# Shaping a minibinder for a beta-hydroxyacyl-ACP dehydratase

The target is a beta-hydroxyacyl-ACP dehydratase from a Planctomycetaceae bacterium, or possibly one domain of it. Enzymes of this family remove water from intermediates in fatty acid synthesis.

Target sequence: MRWYWIDRYTEFVRGTRATAVKCVSLAEEHLHDHFMHYPIMPHSLVVEGVAQTGGLLINEYSECREKVVLAKLTKAVFYCEPRPGDVLTYRVQVQYLNASGASITATSHIGEKLHAEFDMMFAYLRDNEFGDKELFTMEDYKHLFFNFHVYDIGTEADGVTPISIPDCFKDPQAS

The site takes in beta strands, an adjoining helix and several loops. The binder is a 74-residue miniprotein that meets it with strands and a long loop.

Starting binder sequence: SNRTELIFESTSINGKPLDSSGSSYLLFFFGTGPSVKQVSEDTYELRLIVPLKDKKDGEPEDYDVTTRIRVKRH

Backbone model:
């Protein structure tokens, strides 16, 4: 079973920006892995959730033809610690996107309170040892984007036009 | 105000270092059994089990991915 570090998108602007949420639940196994049994949301798992938020935004822009990984975390600063019952709101903004990957800035909020700030650089896996590996099938990506409500709430880059579903996530055409 | 900074130091897959060049990365694969543990005063280990497939023969593999993270408090 795969672990999702975001619950869904609430804003998705193709290739531009996105907002996702992560509810911190007392029932989550990672909160209970500590010997002391203190239920805290580890900072590194917040980074994973933000990276998933931004990485899937970047993946979707290339119709998942590129294998996207977090290559560098140049800023990861936390101002408080999430607790069970908190809802983390991740906002990511693409700074640039080119043939080698993308850079984003991101924040996390608990309500109106600034929780954390990030600068992330994503890379395409083409010319290294991971280039021979399949991370997700197209069916896996389709499942993720639909479960996260991307095509229910998303827009094109103009922030207004309802997002179109890429042909790769539809049934094969007869032509 | 008080803040915590994370510095990603290294990633290993099945005990083999991912990057000998000094670059670090965190794989955001939707794996199973994620855990975080403290391994020293200021260093933590994030572990994920990620199912992958070799494109050439399609054989499924599970990767044990570990990232070491140093925490700096200000």
């Amino acid at each position: 079973m795969r672990w999702y570090w975001i619950d869904r998108y609430t804003e998705f602007v193709r290739g531009t920006r996105a907002t996702a949420v992560k509810c911190v639940s007392l029932a989550e196994e990672h909160l209970h892995d500590h010997f002391m049994h203190y239920p805290i949301m580890p900072h590194s798992l917040v980074v994973e959730g933000v990276a998933q938020t931004g990485g899937l935004l970047i993946n979707e822009y290339s119709e998942c033809r590129e294998k996207v990984v977090l290559a560098k975390l140049t800023k990861a600063v936390f101002y408080c610690e999430p607790r069970p019952g908190d809802v983390l709101t991740y906002r990511v903004q693409v700074q640039y996107l080119n043939a080698s990957g993308a850079s984003i800035t991101a924040t996390s909020h608990i309500g109106e309170k600034l929780h954390a700030e990030f600068d992330m650089m994503f890379a395409y896996l083409r010319d290294n040892e991971f280039g021979d590996k399949e991370l997700f099938t197209m069916e896996d990506y389709k499942h993720l984007f639909f479960n996260f409500h991307v095509y229910d709430i998303g827009t094109e880059a103009d922030g207004v036009t309802p997002i179109s579903i890429p042909d790769c996530f539809k049934d094969p055409q007869a032509s | 105000s008080n803040r915590t900074e994370l510095i990603f130091e290294s990633t290993s897959i099945n005990g083999k270092p991912l990057d000998s060049s000094g670059s670090s990365y965190l794989l955001f694969f939707f794996g199973t059994g994620p855990s975080v543990k403290q391994v020293s005063e200021d260093t933590y280990e994030l572990r994920l089990i990620v199912p992958l497939k070799d494109k050439k023969d399609g054989e499924p593999e599970d990767y044990d991915v570990t990232t070491r993270i140093r925490v700096k408090r200000h």

All structures and binding outcomes here are computed, not measured. Each design is made from, and compared with, the best one so far, called the current lead. Edits always refer to the binder.

## The long loop and its neighboring strands

Problem: Is predicted binding stronger or weaker with E5N, L27I, K55E and E61L?

Solution: Weaker. The binder's Ile27 now rests against target Leu70, and its Leu61 against target Lys133. Binder Glu55 forms a salt bridge with target Lys67 but also sits near target Glu134, a like charge. Meanwhile, binder Phe30 loses target Leu144. Repulsion or lost packing could outweigh the gains, though no edit is isolated.

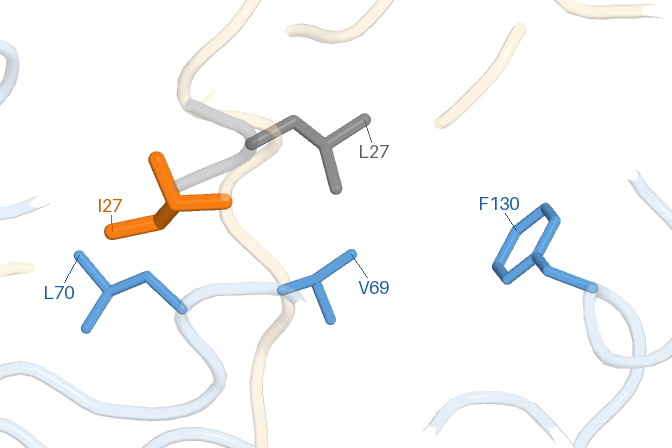
L27I beside target Val69, Leu70 and Phe130, with the old side chain gray, the new one orange and target residues blue. Here and below, any dashes link polar atoms that lie close in one sampled model; the text follows the consensus of the predictions, so the two can differ.

Problem: Do L6A and L26A leave predicted binding intact?

Solution: No, they impair it. In the binder's first strand, Leu6 lies against target His43 and Phe78. Alanine keeps the backbone hydrogen bond to target Ala76 but reaches neither ring. Binder position 26 only grazes the target either way, so the lost packing at 6 is the likelier cause.

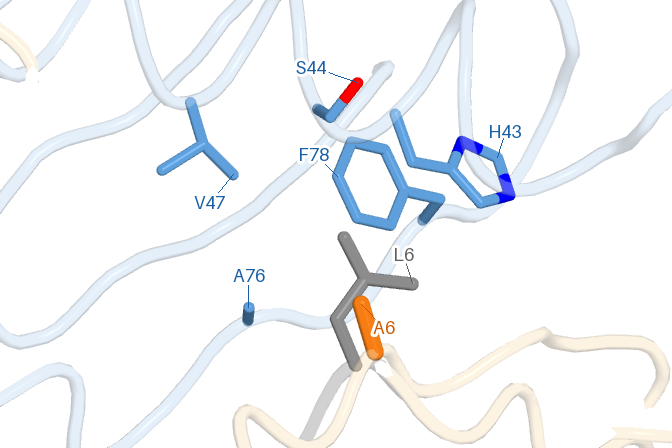
L6A with target His43, Val47, Ala76 and Phe78.

Problem: What do L48K and P51R do to the predicted strength of the complex?

Solution: They strengthen it, and this design becomes the current lead. On the binder's third strand, Lys48 forms a salt bridge with target Glu48, which leucine hardly touched. Binder Arg51 gives up proline's contacts with target Arg2 and brushes target Glu134 and Leu135, while binder Lys55 gains a salt bridge to that Glu134. Added positive charge near acidic residues may help, but the edits share the credit.

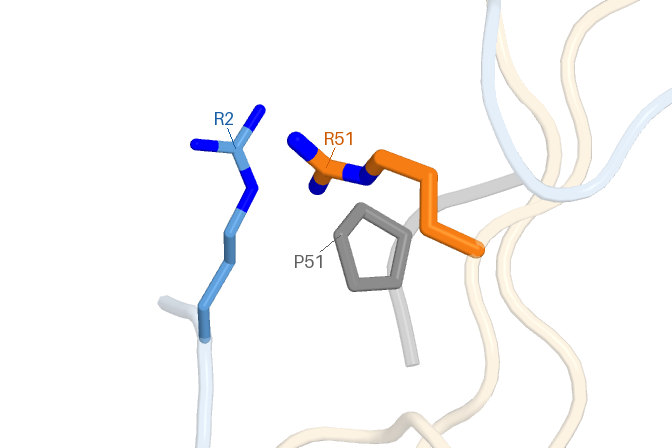
P51R beside target Arg2.

Problem: Is modelled binding stronger or weaker after T4S, F28Y, V36T and K53Y?

Solution: Neither; it is about equal, so the lead stays. The binder's Ser4, Thr36 and Tyr53 hydrogen-bond to target His43, Ser44 and Arg2, respectively. In exchange, binder position 53 loses its salt bridge to target Asp140, and position 28 trades target Leu125 and Phe130 for Leu70. The new polar contacts may merely repay what is lost.

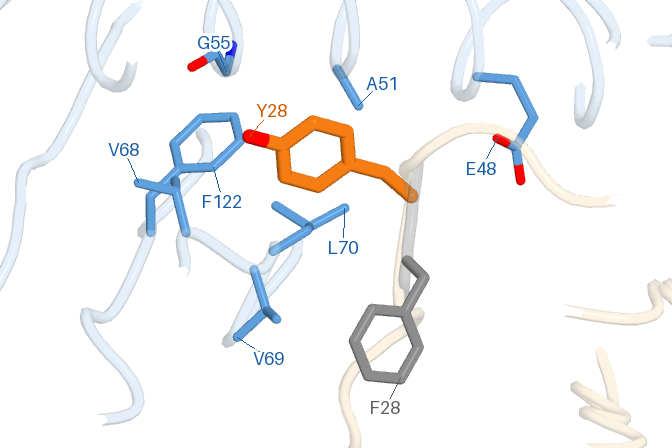
F28Y among target residues including Val68, Val69, Leu70 and Phe122.

Problem: Does predicted binding survive F29I and K48N?

Solution: Yes, essentially untouched. In the long loop, binder Phe29 nestles against target Ala51, Gln52, Gly55 and Val68, whereas isoleucine keeps only Ala51. Binder Asn48 drops the salt bridge to target Glu48. New packing by the binder's Leu6, Leu26 and Leu27 may compensate, but the bridge looks dispensable.

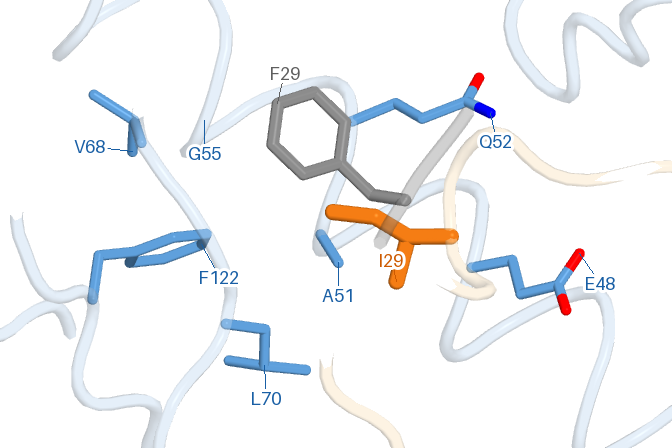
F29I with target Ala51, Gln52, Gly55 and Val68.

Problem: How do L6H and Y63M affect the complex's computed strength?

Solution: They weaken it. Binder His6 keeps leucine's contacts with target His43, Phe78 and Ala76, but puts a polar ring in a largely nonpolar spot. On the fourth strand, binder Met63 loses tyrosine's contact with target Phe130. Either change could be responsible.

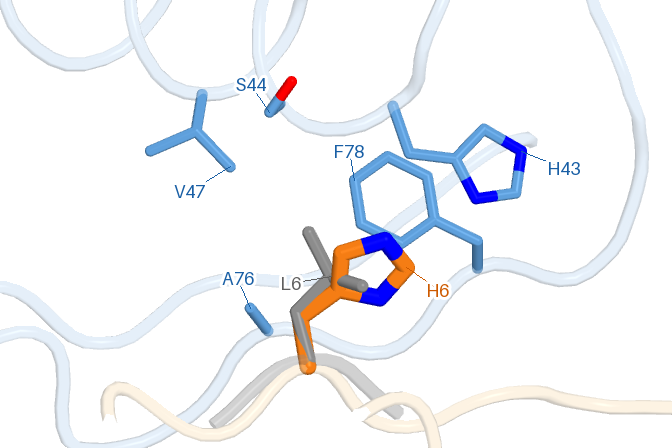
L6H near target His43, Val47, Ala76 and Phe78.

Problem: With F28L and V36K, is expected binding stronger or weaker?

Solution: About equal. Binder Phe28 lies against target Val69, Leu125 and Phe130, while leucine makes only glancing contacts. On the second strand, binder Lys36 gives up valine's packing on target Leu45. Neither hydrophobic contact appears essential.

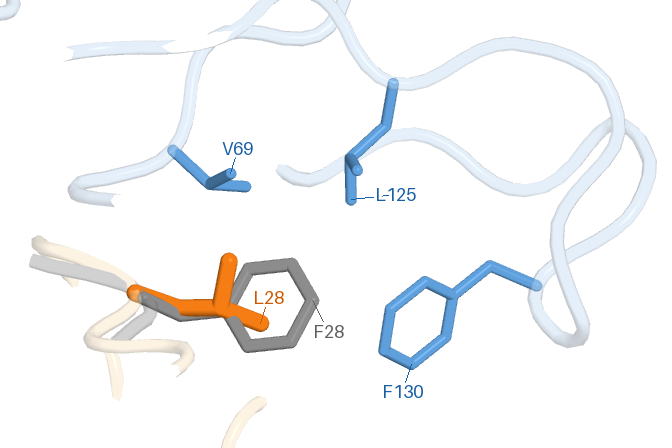
F28L beside target Val69, Leu125 and Phe130.

## The first strand and the loop contacts

Problem: Do T4Q and S23K preserve predicted binding?

Solution: Yes, with little change. Binder Gln4 hydrogen-bonds to target His43 where threonine packed against it, and the backbone bond to target Phe78 remains. Serine kept that bond too, suggesting that strand pairing matters more here than the side chain. Binder Lys23 finds no lasting partner.

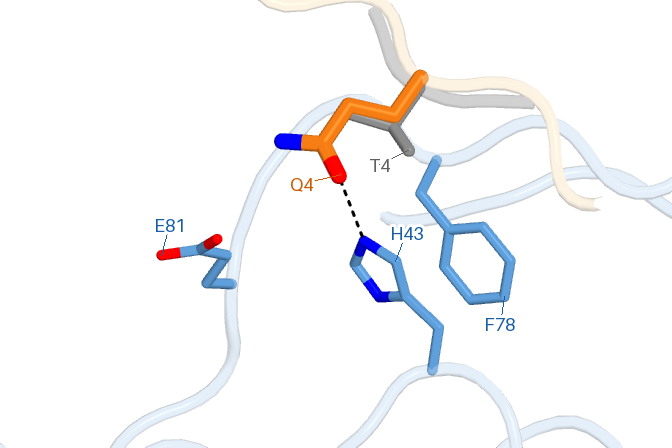
T4Q with target His43, Phe78 and Glu81.

Problem: What do F29P and K48D do to the modelled strength of the complex?

Solution: Nothing notable, although the binder shifts position. Its Pro29 loses phenylalanine's contacts around target Gln52, and its Asp48 cannot form the salt bridge with target Glu48. The binder's Leu6 and Tyr44 pick up target Ile40, and its Val36 picks up target Met41, which may offset the losses.

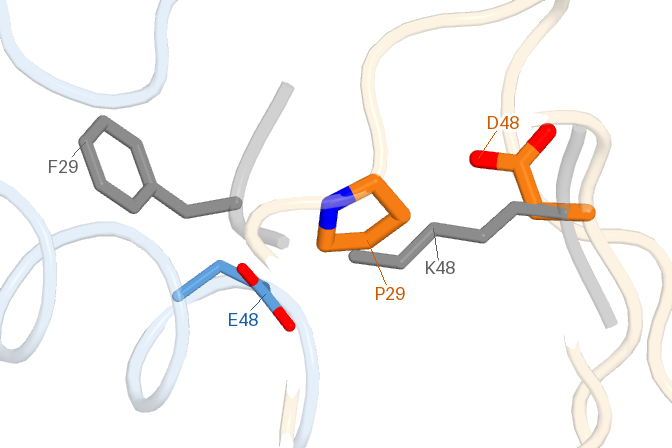
F29P and K48D near target Glu48, with the old binder overlaid on the new pose.

Problem: Do R3N, E5F, S24L and R51H make predicted binding stronger or weaker?

Solution: Weaker. Binder Asn3 keeps arginine's contacts, while the binder's Phe5 and Leu24 add packing on target Val77 and Ala71, respectively. However, binder His51 has no stable contact, binder Phe28 slips off target Val69 and Leu125, and binder Phe30 leaves target Tyr4. The added hydrophobic contacts seem insufficient, but the culprit is unclear.

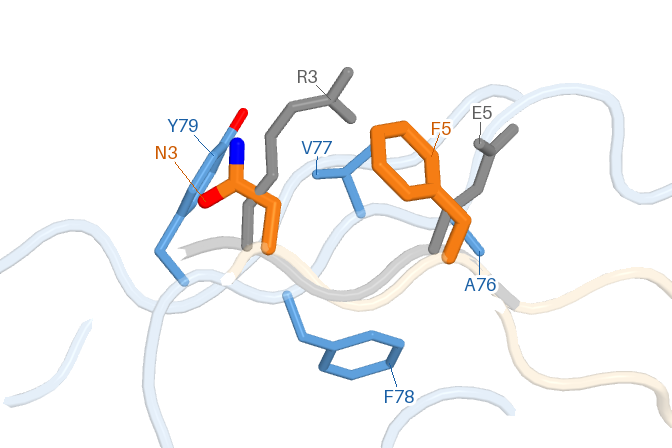
R3N and E5F along target Ala76, Val77, Phe78 and Tyr79.

Problem: Is computed binding intact after T32L and K55Y?

Solution: Yes, essentially unchanged. Binder Leu32 stays on target Met1 and exchanges target Trp3 for Arg2. Binder Tyr55 gives up lysine's salt bridge with target Glu134 and only skims target Asp132, Thr137 and Met138. That bridge, too, appears optional.

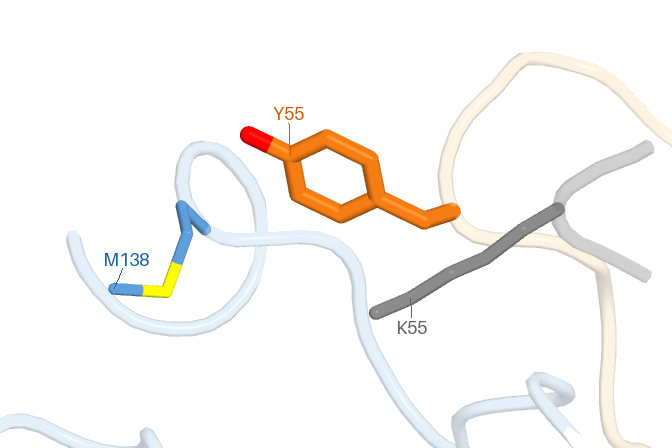
K55Y near target Met138, with the old binder overlaid on the new pose.

Problem: How do F29N, F30Y, K55I and Y63D change the complex's predicted strength?

Solution: They weaken it greatly, and the binder shifts. In the lead, binder Phe30 sits among target Tyr4, Gln52, Leu56, Leu135, Phe136 and Leu144, a mostly hydrophobic pocket. Tyrosine instead lies against target Met1 and Arg2, perhaps because its hydroxyl is costly to bury.

Binder Asn29 also leaves the target helix, binder Ile55 loses target Glu134, and binder Asp63 trades target Phe130 for a salt bridge with Lys133. Other designs tolerate changes at 29 and 55, so suspicion falls on 30 and 63, or on the combination.

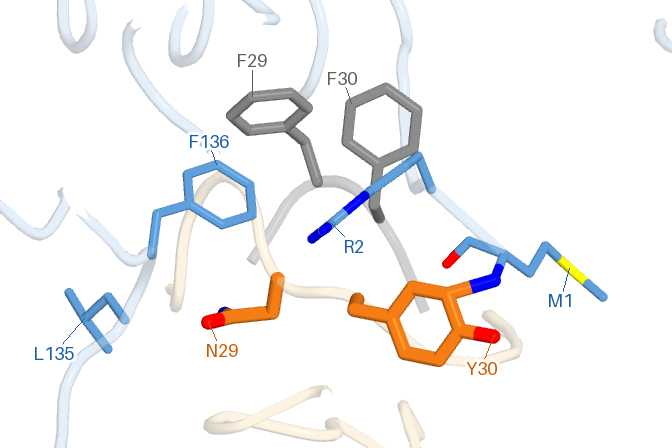
F29N and F30Y with target Met1, Arg2, Leu135 and Phe136, the old binder overlaid on the new pose.

Problem: Is modelled binding stronger or weaker with R3N and F28L?

Solution: Neither; about equal. Binder Asn3 lies against target Val77 and Tyr79 just as arginine does. Binder Leu28 again loses the ring's packing and only grazes target Val69. The aromatic side chain seems unnecessary here, and R3N looks an unlikely cause of the earlier decline.

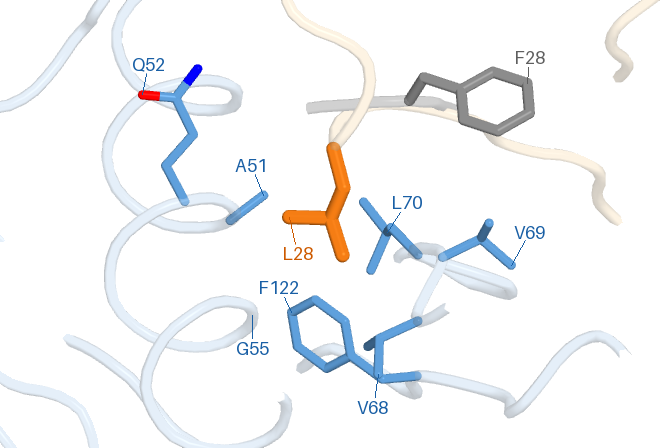
F28L among target residues including Val68, Val69, Leu70 and Phe122.

## The charged edge and the rim of the interface

Problem: Do K53R and E61K leave expected binding intact?

Solution: Yes, much as it was. Binder Arg53 retains the backbone hydrogen bond with target Glu134 but lacks lysine's salt bridge to target Asp140. Reversing the charge at binder position 61 removes its bridge to target Lys133. Such pairs may add little because water competes for their charges.

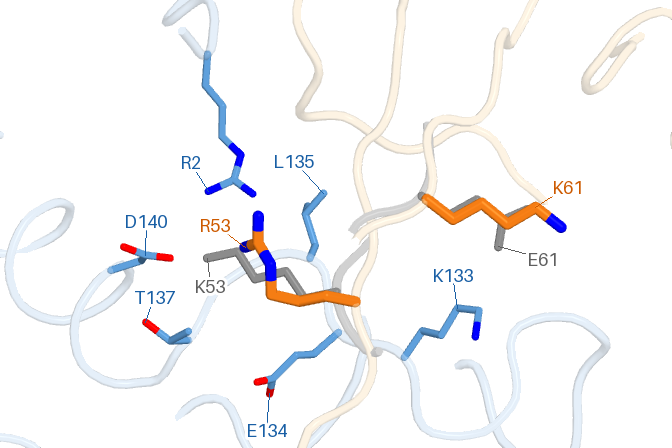
K53R and E61K near target Lys133, Glu134 and Asp140.

Problem: What do R3L and Y25V do to the predicted strength of the complex?

Solution: Nothing notable. Binder Leu3 keeps the packing on target Val77 and Tyr79, so position 3 appears not to need a charge. Binder Val25 preserves the backbone hydrogen bond to target Ala71, which requires no particular side chain.

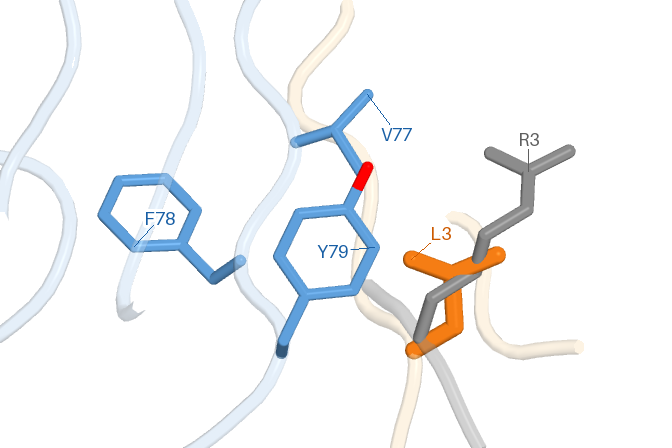
R3L beside target Val77, Phe78 and Tyr79.

Problem: Is computed binding stronger or weaker after G33I and K53R?

Solution: Stronger, and this design becomes the current lead. In the long loop, binder Gly33 scarcely reaches target Trp3, whereas isoleucine presses against both Trp3 and Trp5. Binder Arg53 again keeps its backbone bond and lacks the bridge to target Asp140, while the binder's Leu6 and Tyr44 gain target Ile40. Since K53R made little difference alongside E61K, the new hydrophobic side chain at 33 is the likelier source of the gain.

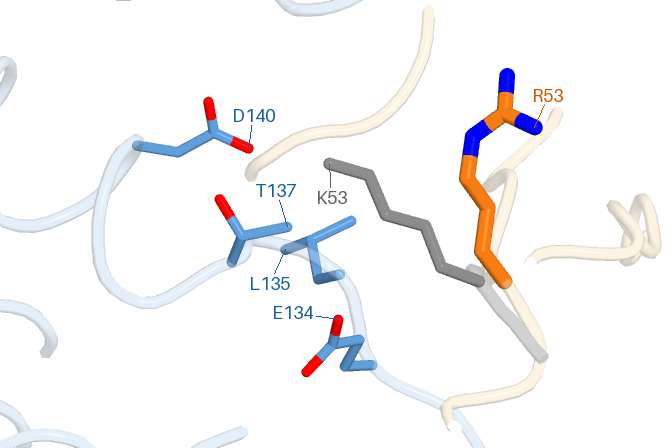
K53R with target Glu134, Leu135, Thr137 and Asp140.

Problem: Do S24N, Y25I, L27D and T32P leave predicted binding intact?

Solution: Yes, and they improve it, giving a new lead. Binder Ile25 moves from tyrosine's place at target Ala71 to lie against target Val69, Asn128 and Phe130. Binder Asp27 keeps its backbone bond and packing with target Leu70, despite approaching the like charge of target Glu48. The binder's Asn24 and Pro32 touch only lightly, and its Ile33 loses target Trp3. Better packing at 25 or a loop stiffened by proline could explain the gain, but neither is tested alone.

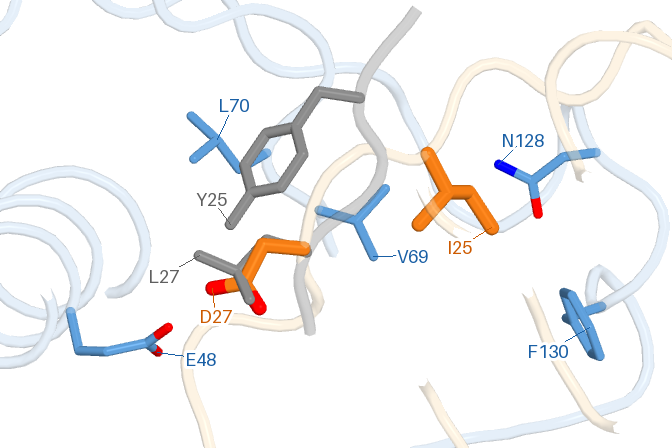
Y25I and L27D with target Glu48, Val69, Leu70, Asn128 and Phe130, the old binder overlaid on the new pose.

Problem: What do L6V and I33Y do to the modelled strength of the complex?

Solution: They weaken it, so neither is kept. Binder Val6 holds target His43 and Phe78 but falls short of target Ile40. Binder Tyr33 stays on target Trp5 and exchanges target His30 for Phe35, Met41 and Leu45, while binder Asp54 loses its salt bridge to target Lys133. The shorter side chain at 6 may be the cost, though tyrosine's bulk could also contribute.

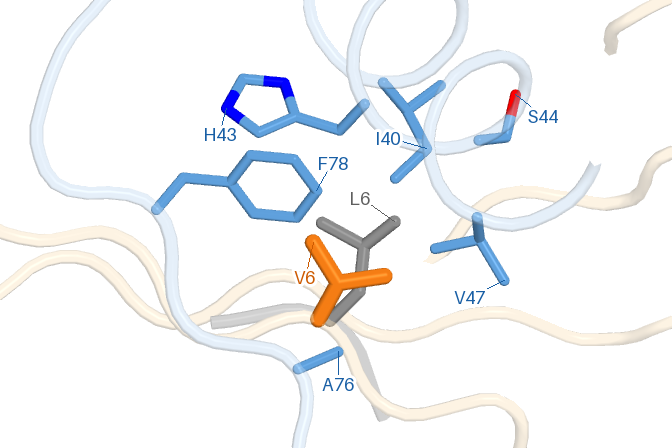
L6V among target Ile40, His43, Val47, Ala76 and Phe78.

## The whole interface

The best design carries S24N, Y25I, L27D, T32P, G33I, L48K, P51R and K53R. It is predicted to bind far better than the starting design, and its modelled interface is a confident one.

Final binder sequence: SNRTELIFESTSINGKPLDSSGSNILDFFFGPIPSVKQVSEDTYELRKIVRLRDKKDGEPEDYDVTTRIRVKRH

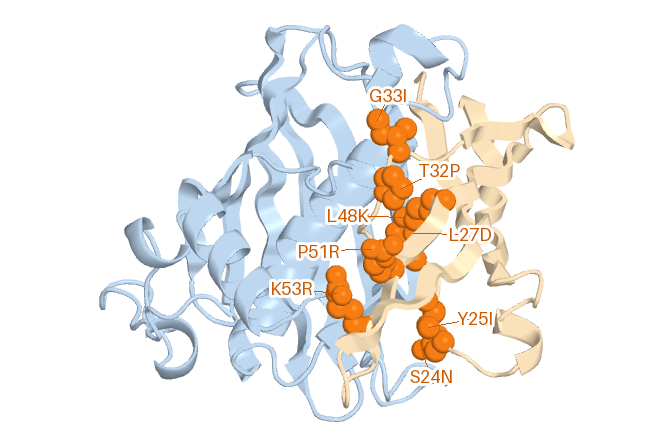
The final complex, with the target pale blue, the binder pale orange and side chains that differ from the start as orange spheres.

The predictions favor hydrophobic anchors supported by backbone hydrogen bonds. Those bonds join binder positions 4 and 6 to target Phe78 and Ala76, positions 26 and 27 to target Leu70, and positions 53 and 55 to target Glu134 and Asp132.

Among the binder's side chains, they favor leucine at 6, against target Ile40, His43 and Phe78. Every design replacing it fares worse, though always with another edit present. They also favor phenylalanine at 30, by target Leu56, Leu135 and Phe136, and tyrosine at 63, on target Phe130. Isoleucine appears to suit both 33, on target Trp5, and 25, by target Val69 and Phe130.

Binder positions 3, 4, 28 and 36 tolerate varied side chains, and even the well-packed Phe29 accepts isoleucine or proline. Lys48 and Arg51 arrive together with a predicted gain, yet individual salt bridges from binder positions 48, 53, 55 and 61 seem expendable.

The predictions argue against shrinking binder Leu6 or making it polar, removing the ring at 63, and making 29 and 30 more polar together. Extra contacts at the rim are not expected to make up for a disturbed anchor.